Interviewer: The target is a YraN family protein from a Cloacimonadota bacterium, possibly a single domain of it: MINTVAKGTRKEKACADELEERGYITRKSIRVKYQKVDFFGFDVMALAKDGSHMLFVQVKSNRCDMKTRDAIKKLKLPPSIKKEIWIWKDRKYFIKEYYS

The starting binder is an antibody Fv: VH: EVQLQESGPSLVKPSQTLSLTCSVTGDSVTSGEWSWIRKFPGNKLEYMGYISAFGNTLYHPSLKSRISITRDTSKNQYYLQLNSVTTEDTATYYCASLNRNVWGAGTTVTVSS VL: DIVLTQSPATLSVTPGDSVSLSCRASQSIFIYLHWYQQKSHESPRLLIKYAKKRASGIPSRFSGSGSGTDFTLSINSVETEDFGMYFCQQDFERLWTFGGGTKLEIK

Co-folded model of the target and the binder:
């Protein structure tokens, strides 16, 4: 039995925990009846505790395809919202890509 | 484990083009951002620019007219080209992925007649 | 461009002294300030990331503080291997930039 929901939740939790350590308040996407309720295609939303900006993060395991990158690049958000993709390598660390 | 290795000439004549190669092992050059950074003889660091996962580049404004960063995904390499060099471009050149905390060993390039 | 101004340019100390190095940003960079050490003939070594978090394998005598525009790297009880250059670096706004550096040298 493969628990893909638990694995995805782990990487999103790791991302949220790291952002909270950096001084953000975070909210993760949630699943309802095996459907993901997300934020415009992002997995984690972070509000800087000083209120200066927000960070929207798409979290991926090991790889990110170019269609995902292109969609994130093209999505227009207010300047106060930064867009990032975090790629969880070997369940040890994140590689971060910046799209704002 | 990701590793970066610079290669290229150690001596370039003024007005010529400096060309350097960074060979990447352990990850794809199409993932994350890949940078060129140089250290001048006075121990000052300059972030020259990067190439992104999407292939877009961003350059230091003072270099924008002379610099080009490109990549070859089949060789898993990325490149620095700096045109019209002067003696003020004498520096140690590093390829780096700051996100990964990985630096090449650096290659010293002297611009001299 | 975000300018990072480091002070002092040179800091002369005796091993065992405790020191503080300053980095000031020209605009707020939140907590996106990182500290590097560079010894002669070596590549830069990450010490502190995100203002306060020690990188893996960095001794506890190194610590960072600050947010917004004013940041400090502290070295408690300088050891002989600590002499060299120290740079701050920001990745809040692109293009990413380095400070001008502080040279830590033996008195």
């Amino acid at each position: 039995m493969i628990n893909t929901v638990a694995k995805g939740t782990r990487k999103e939790k790791a991302c949220a925990d790291e952002l909270e350590e950096r001084g953000y308040i975070t909210r993760k996407s949630i699943r309802v009846k095996y459907q993901k309720v997300d934020f415009f295609g992002f997995d984690v939303m972070a509000l800087a505790k000083d209120g200066s900006h927000m960070l929207f993060v798409q979290v991926k395991s090991n790889r990110c395809d170019m269609k995902t990158r292109d969609a994130i690049k093209k999505l227009k958000l207010p300047p106060s919202i930064k867009k990032e993709i975090w790629i969880w390598k070997d369940r040890k660390y994140f590689i971060k890509e910046y799209y704002s | 484990e990701v590793q970066l290795q610079e290669s290229g000439p150690s001596l370039v004549k003024p007005s010529q083009t400096l060309s350097l190669t960074c060979s990447v092992t352990g990850d794809s050059v199409t993932s994350g951002e890949w940078s060129w950074i140089r250290k001048f003889p006075g121990n000052k660091l300059e972030y020259m620019g990067y190439i992104s996962a999407f292939g877009n580049t961003l350059y230091h404004p003072s270099l924008k007219s002379r610099i080009s960063i490109t990549r070859d995904t089949s060789k898993n390499q990325y490149y620095l080209q700096l045109n019209s060099v002067t003696t003020e471009d004498t520096a140690t050149y590093y390829c780096a992925s700051l996100n990964r905390n990985v630096w090449g060993a650096g290659t010293t390039v002297t611009v001299s007649s | 461009d975000i300018v990072l101004t480091q002070s002092p340019a040179t800091l002369s100390v005796t091993p065992g002294d405790s020191v503080s190095l300053s980095c000031r940003a020209s605009q707020s960079i939140f907590i996106y300030l990182h500290w590097y050490q560079q010894k002669s003939h070596e590549s830069p070594r990450l010490l502190i990331k995100y203002a306060k978090k020690r990188a893996s394998g960095i001794p506890s005598r190194f610590s960072g503080s600050g947010s917004g525009t004013d940041f400090t790297l502290s070295i408690n009880s300088v050891e002989t291997e600590d002499f060299g250059m120290y740079f701050c670096q920001q990745d809040f706004e692109r293009l990413w930039t380095f400070g001008g550096g502080t040279k830590l040298e033996i008195k």

How does it sit?

Designer: Every structure and outcome here is a computed prediction, not a measurement. Numbering runs sequentially along each chain, with H: for heavy, L: for light and no prefix for the target.

The antibody straddles a target strand. H:Asn99 hydrogen-bonds to the backbone of Lys96, H:Gly32 uses its own backbone to bond to Glu97, and L:Trp96 rests against Tyr98. H:Phe54 lies on a helix at Met66, Asp70 and Lys73, while L:Tyr32 and L:Tyr50 bond to Arg22 on another helix. Nearby, L:Phe30 covers Gly23 and its surroundings. Salt bridges join H:Asp27 to Lys89 and L:Lys53 to Glu21.

Interviewer: What does H:Ser31→Asp do?

Designer: The variant is more likely to bind, by the model. In CDR-H1, serine only grazes Arg69, Ile87 and Glu97. Aspartate forms salt bridges with Arg69 and Lys89, which probably outweigh having the acidic Glu97 close by. This becomes the template, the design that further mutations build on.

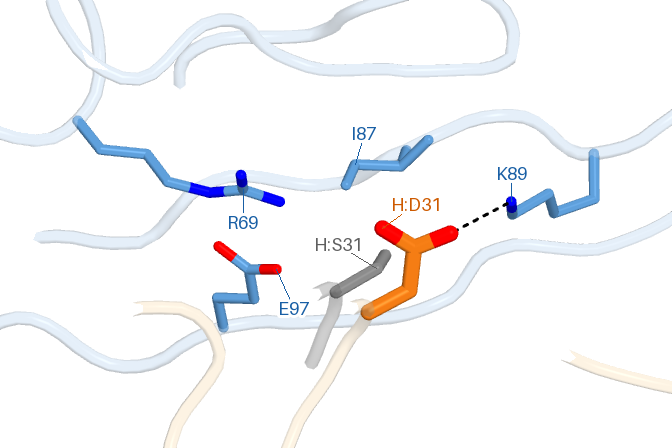
H:Ser31→Asp near Arg69, Lys89 and Glu97, with the old side chain gray, the new one orange and target residues blue. Throughout, dashed lines are the polar contacts of just the one model drawn; some don't hold up in repeat predictions, and the text doesn't count them.

Interviewer: And H:Ser52→Met/L:Ile31→Arg?

Designer: It comes out ahead in the prediction. In CDR-H2, serine has no lasting contact, whereas the longer methionine reaches Glu97 and Tyr98. In CDR-L1, arginine keeps isoleucine's contact with Arg22 and adds a hydrogen bond to the Glu21 backbone. Either could be responsible, and both enter the template.

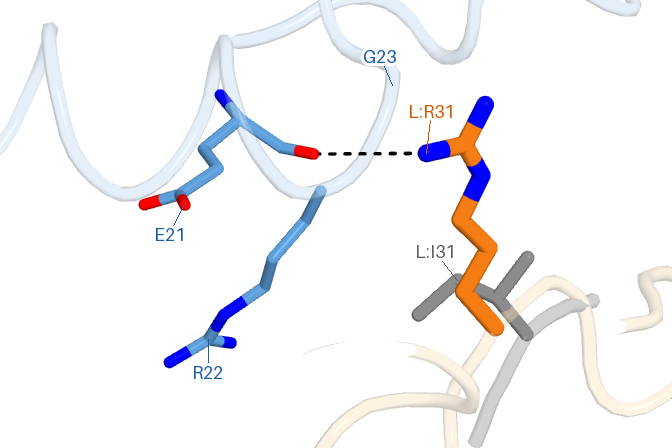
L:Ile31→Arg beside Glu21, Arg22 and Gly23.

Interviewer: How about H:Glu33→Val/H:Phe54→Ser/H:Leu98→Gln?

Designer: The calculation strongly disfavors it. Valine gains contact with Tyr98 and glutamine just brushes it, but serine abandons the helix that H:Phe54 covers and touches Tyr99 instead. The antibody moves, losing its salt bridges to Lys89. I suspect the missing ring, though this variant cannot isolate it.

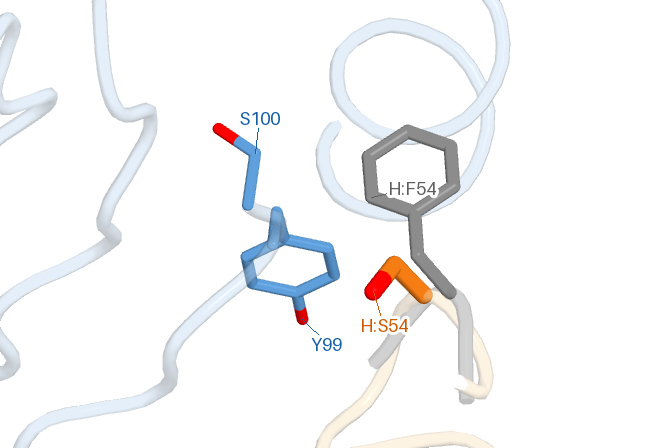
H:Phe54→Ser near Tyr99 and Ser100, with the old binder overlaid on the new pose.

Interviewer: What about H:Asp31→Glu/L:Phe30→Pro?

Designer: That falls behind in the prediction. Glutamate keeps the bridge to Lys89 but misses Arg69. Proline touches Glu21, giving up phenylalanine's broad patch of Gly23, Tyr24, Ala48, Asp50 and His53. The antibody settles differently, and either loss could matter.

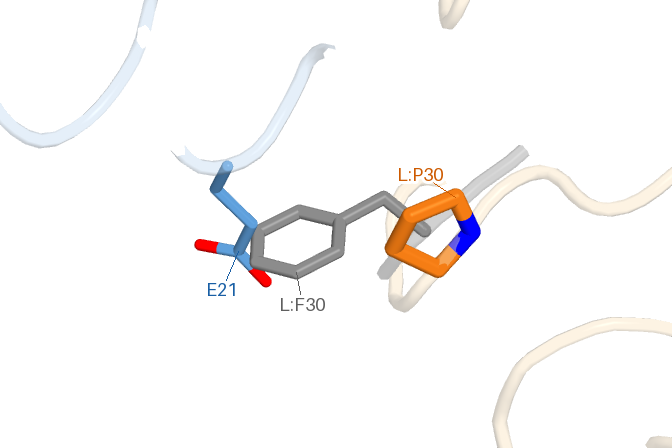
L:Phe30→Pro beside Glu21, with the old binder overlaid on the new pose.

Interviewer: And H:Gly32→Asp/L:Trp96→Phe?

Designer: By the model, it is less likely to bind. The backbone bond from H:Gly32 to Glu97 disappears, and aspartate merely skims Ile95. In CDR-L3, the smaller ring loses Tyr98. The antibody repositions and CDR-H1 loses its salt bridges, perhaps because a side chain and negative charge fit poorly so near Glu97.

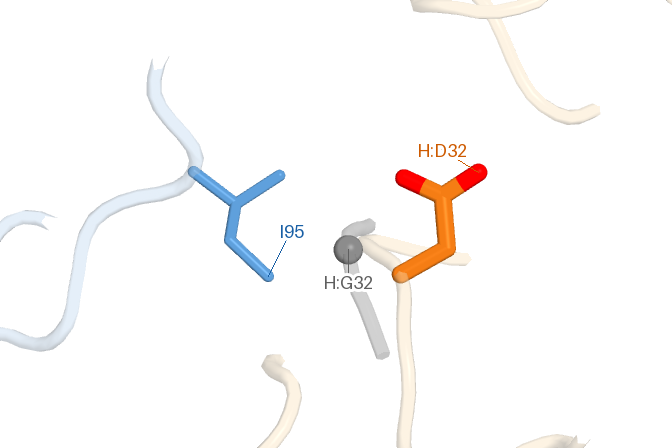
H:Gly32→Asp beside Ile95, with the old binder overlaid on the new pose.

Interviewer: What happens with H:Met52→Asn/L:Phe92→Tyr?

Designer: It comes out far behind in the prediction. The shorter, polar asparagine loses methionine's contacts with Glu97 and Tyr98. In CDR-L3, tyrosine still touches Lys82, but the backbone bond to it and the contact with His53 are gone. Both chains give something up, so the cause stays ambiguous.

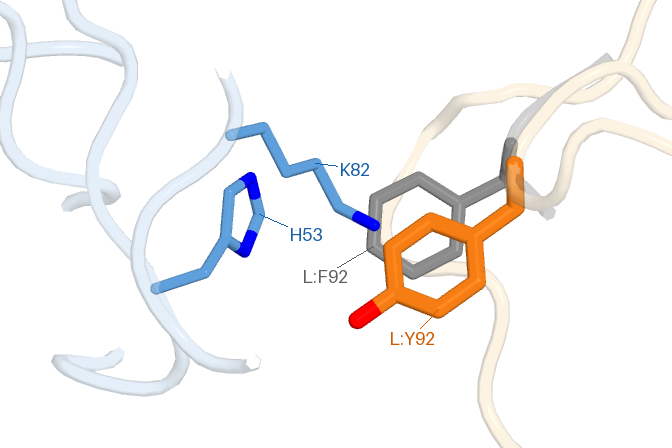
L:Phe92→Tyr near His53 and Lys82.

Interviewer: And L:Phe30→Leu alone?

Designer: The calculation disfavors it. Leucine retains only Tyr24 from the ring's patch, and L:Phe92 also loses Lys82. Being hydrophobic is apparently not enough here, and a broad, flat ring seems to fit better.

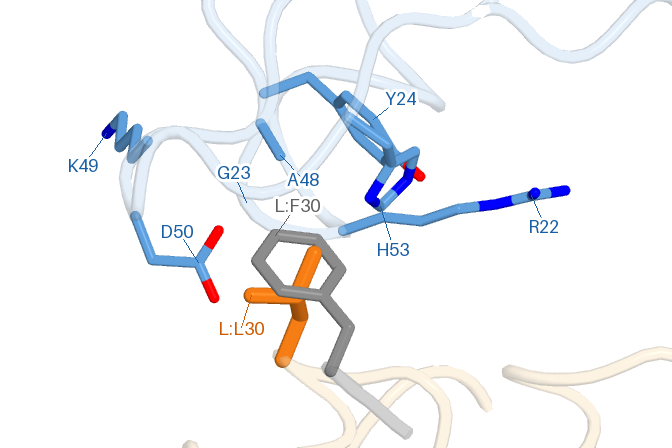
L:Phe30→Leu among Gly23, Tyr24, Ala48, Asp50 and His53.

Interviewer: How does H:Ala53→Pro/H:Phe54→Ser/H:Leu98→Gln fare?

Designer: This variant is less likely to bind, by the model. Proline trades alanine's contact with Arg69 for Ile95 and Glu97. Serine touches Arg69 and bonds through its backbone to Glu97, but leaves Met66, Asp70 and Lys73. Neither residue at H:98 engages the target. CDR-H2 ends up nearer the strand, and the CDR-H1 salt bridges break.

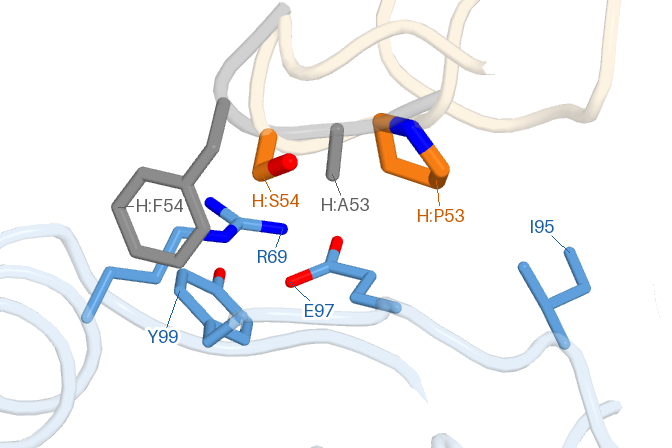
H:Ala53→Pro/H:Phe54→Ser near Arg69, Ile95 and Glu97, with the old binder overlaid on the new pose.

Interviewer: What about H:Asp27→Leu/L:Tyr50→Phe/L:Phe92→Tyr?

Designer: It is strongly disfavored by the calculation. Leucine has no charge to pair with Lys89. In CDR-L2, phenylalanine lacks the hydroxyl for bonding to Arg22 and loses touch with it altogether. As the antibody shifts, L:Tyr92 leaves His53 and Lys82 for Arg22. Removing polar anchors plausibly hurts, but their shares cannot be separated.

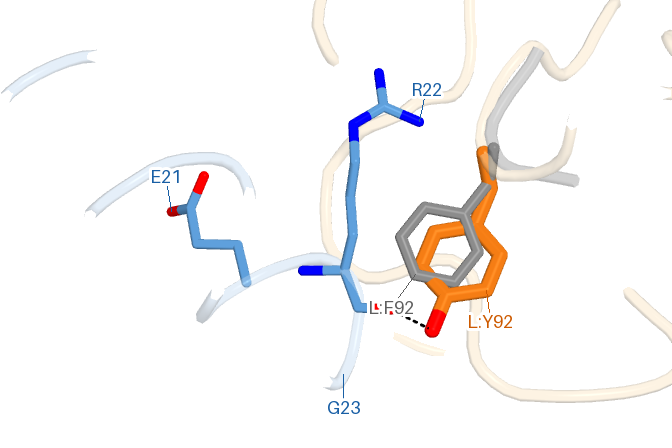
L:Phe92→Tyr near Glu21, Arg22 and Gly23, with the old binder overlaid on the new pose.

Interviewer: And H:Asn99→Arg/L:Tyr32→Leu?

Designer: The prediction puts it about level with the template, which stays. In CDR-H3, arginine still lies against Ile95 and Lys96 and swaps the Lys96 backbone bond for a bond to Tyr98, while bringing positive charge near Arg22 and Lys96. Leucine rests against Arg22 without tyrosine's hydrogen bonds. Gains and losses may cancel in the altered pose.

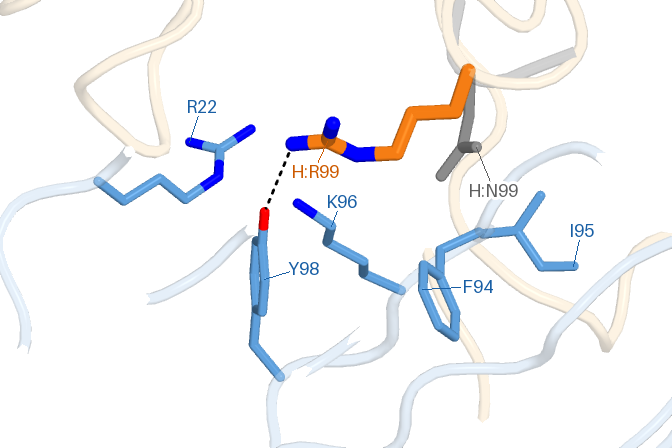
H:Asn99→Arg near Arg22, Ile95, Lys96 and Tyr98, with the old binder overlaid on the new pose.

Interviewer: What does H:Asn99→Ile/L:Phe92→Asn give?

Designer: A variant much less likely to bind, by the model. No reliable placement emerges, so new contacts cannot explain it. Isoleucine lacks asparagine's hydrogen-bonding amide, and L:92 loses the ring that meets His53 and Lys82, but those are only possible causes.

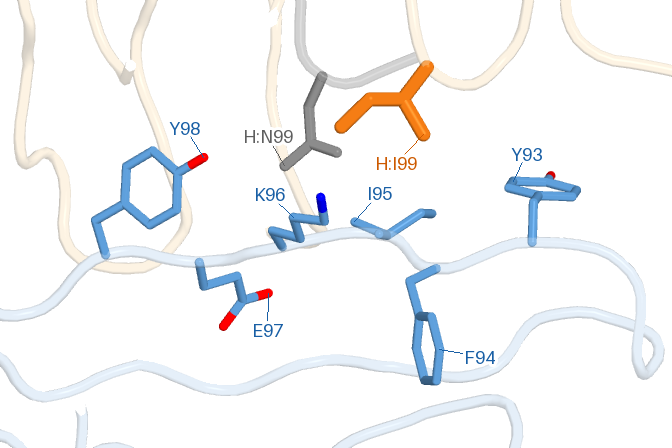
H:Asn99→Ile with the target stretch from Tyr93 to Tyr98.

Interviewer: And H:Asn99→Tyr/L:Phe30→Ser?

Designer: It trails the template in the prediction. Tyrosine keeps contact with Ile95 and Lys96 but not the backbone bond. Serine hardly reaches Glu21 and vacates the ring's patch, and the displaced antibody loses Lys89. Since shrinking L:Phe30 is costly by itself, the tyrosine need not be the cause.

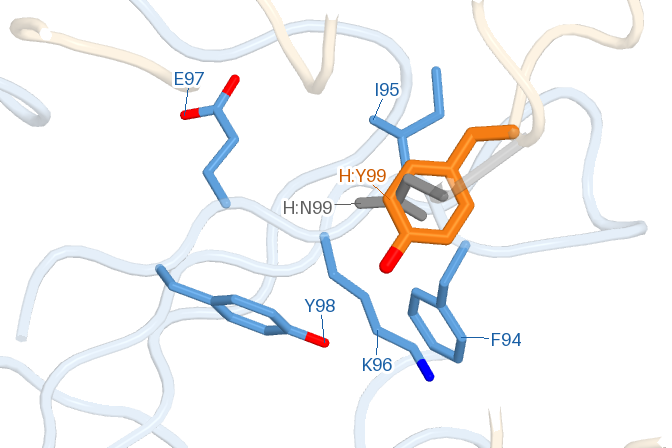
H:Asn99→Tyr near Ile95 and Lys96, with Phe94, Glu97 and Tyr98 also drawn.

Interviewer: How about H:Asn99→Val/L:Arg31→Glu/L:Tyr50→Asn?

Designer: The calculation disfavors it heavily. Valine keeps Ile95 but loses Lys96. Glutamate still touches Arg22 but drops the bond to the Glu21 backbone, where its negative charge may also be unwelcome. L:Asn50 preserves tyrosine's contact and bond with Arg22, so the visible losses lie mainly with the other mutations.

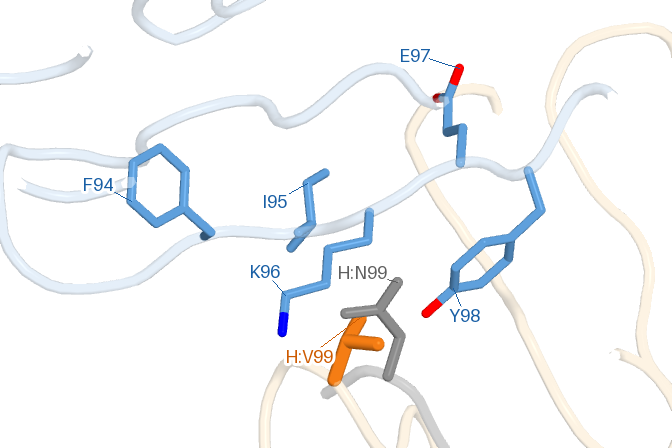
H:Asn99→Val with the target strand from Phe94 to Tyr98.

Interviewer: And H:Thr30→Trp/H:Phe54→Tyr?

Designer: It is about as likely to bind, by the model, and is not carried forward. Tryptophan, like threonine, only skirts Arg69 and Glu97. Tyrosine keeps just Met66 from phenylalanine's helix contacts. That this costs so little suggests an aromatic ring there matters more than its exact footprint.

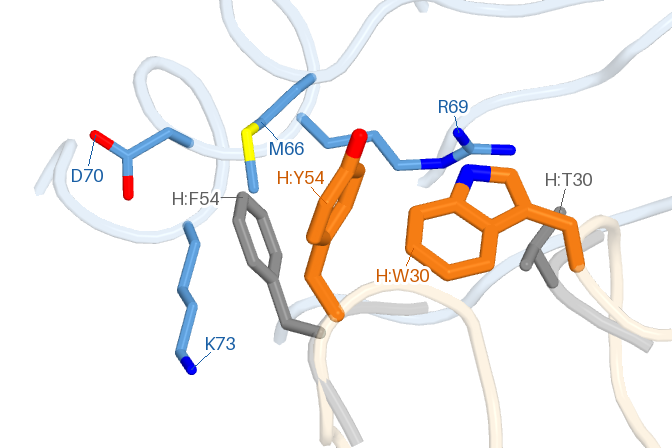
H:Thr30→Trp/H:Phe54→Tyr near Met66, Arg69, Asp70 and Lys73.

Interviewer: What about H:Phe54→Ser by itself?

Designer: It lands far behind in the prediction. Serine makes a backbone bond to Lys73 and touches Tyr99, but no longer covers the helix. The antibody moves, and even L:Phe30 loses Gly23. This isolates the mutation and suggests that the ring steadies the whole arrangement.

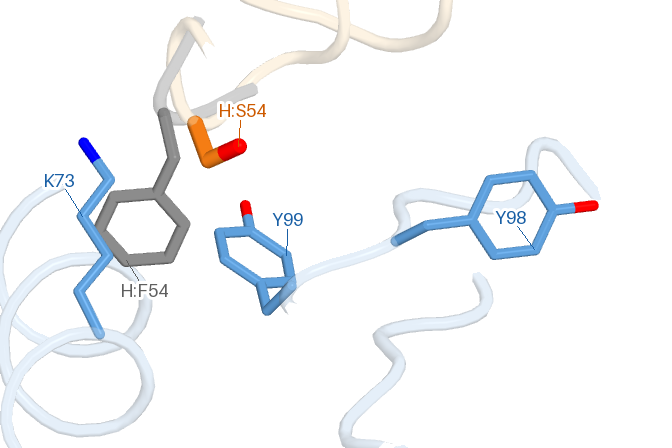
H:Phe54→Ser near Lys73, Tyr98 and Tyr99, with the old binder overlaid on the new pose.

Interviewer: And H:Asn56→Ser/H:Leu98→Gln/L:Tyr32→Val?

Designer: This one is favored by the calculation and becomes the template. Serine gives up asparagine's bond to Lys73 and only brushes Tyr98, while H:98 remains out of contact. Valine replaces tyrosine's bonds to Arg22 and Tyr24 with simple packing against Arg22.

Those changes do not explain the gain well. Elsewhere, H:Phe54 adds Tyr99, H:Arg100 adds Tyr93 and L:Phe30 adds Lys49, although H:Asp31 loses Lys89. Smaller side chains may let the loops settle better, but no single mutation can take the credit.

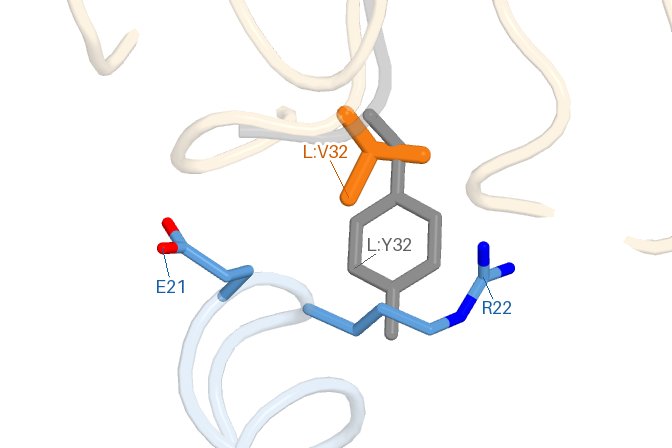
L:Tyr32→Val beside Glu21 and Arg22, with the old binder overlaid on the new pose.

Interviewer: On that template, what does H:Phe54→Ser/L:Phe30→Leu do?

Designer: It makes binding less likely, by the model. Serine holds no lasting contact in place of the ring's helix patch. Leucine keeps Gly23 and exchanges Arg22 and Lys49 for Tyr24, Ala48 and Asp50. The antibody shifts, and H:Asp31 trades Arg69 for Lys89. The result agrees with each mutation's earlier effect alone.

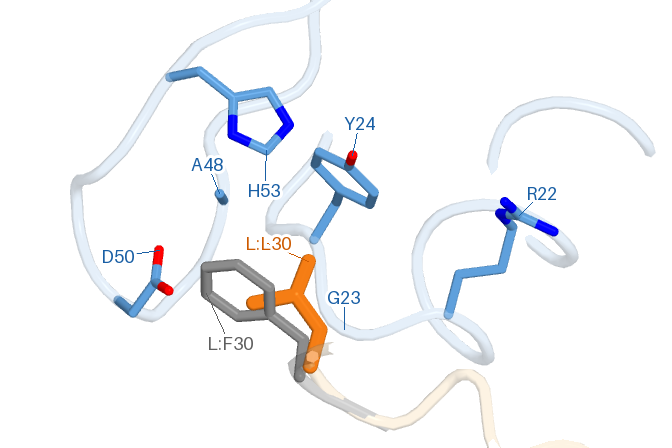
L:Phe30→Leu near Gly23, Tyr24, Ala48 and Asp50, with the old binder overlaid on the new pose.

Interviewer: And L:Lys53→Arg/L:Trp96→Phe?

Designer: The calculation shows no clear preference, so the template stands. Arginine preserves the CDR-L2 salt bridge to Glu21 and adds some packing. Phenylalanine keeps the Tyr98 contact this time. Both retain the original chemistry, which probably explains the tie.

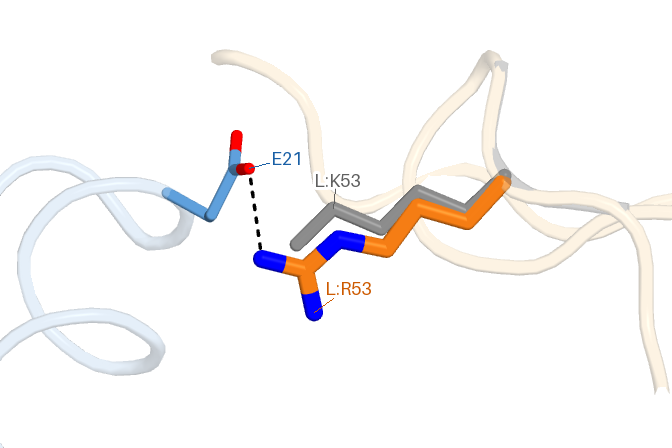
L:Lys53→Arg beside Glu21.

Interviewer: Which design is best overall?

Designer: The one carrying H:Ser31→Asp/H:Ser52→Met/H:Asn56→Ser/H:Leu98→Gln/L:Ile31→Arg/L:Tyr32→Val. It comes out far ahead of the start in the prediction, with a confidently modelled interface.

Its sequence is: VH: EVQLQESGPSLVKPSQTLSLTCSVTGDSVTDGEWSWIRKFPGNKLEYMGYIMAFGSTLYHPSLKSRISITRDTSKNQYYLQLNSVTTEDTATYYCASQNRNVWGAGTTVTVSS VL: DIVLTQSPATLSVTPGDSVSLSCRASQSIFRVLHWYQQKSHESPRLLIKYAKKRASGIPSRFSGSGSGTDFTLSINSVETEDFGMYFCQQDFERLWTFGGGTKLEIK

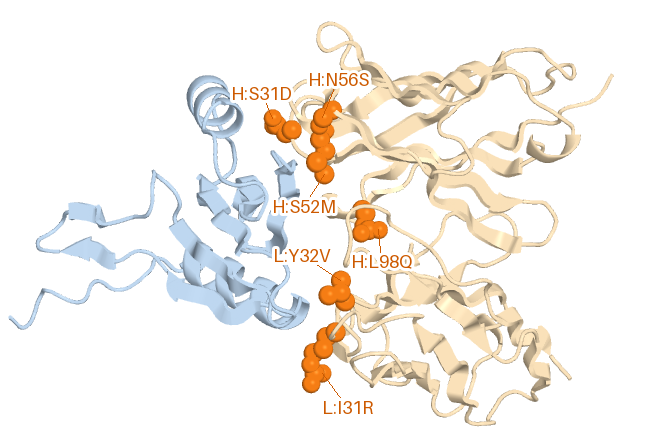
The whole final complex, with the target pale blue, the binder pale orange and side chains that differ from the start as orange spheres.

Interviewer: So what does this target want from a binder?

Designer: The predictions favor aromatic rings at H:54, over the Met66 helix, and at L:30, near Gly23. These have support from single mutations, as does aspartate at H:31, facing Arg69.

The remaining preferences rest on combined mutations and modelled contacts. They favor an acid at H:27 for Lys89, positive side chains at L:31 and L:53 for Glu21, and a hydrogen-bonding residue at L:50 for Arg22. In the best design, L:Asp91 also pairs with Arg22 and L:Arg94 with Glu84, while a small valine suffices at L:32. Along the strand, they favor glycine at H:32, methionine at H:52, an aromatic at L:96 against Tyr98, and a hydrogen-bonding side chain such as asparagine at H:99.

Above all, the predictions argue against replacing H:Phe54 or L:Phe30 with smaller, nonaromatic residues. Less directly, they warn against an acid at H:32 or L:31, a branched hydrophobic residue at H:99, and tyrosine or asparagine in place of L:Phe92.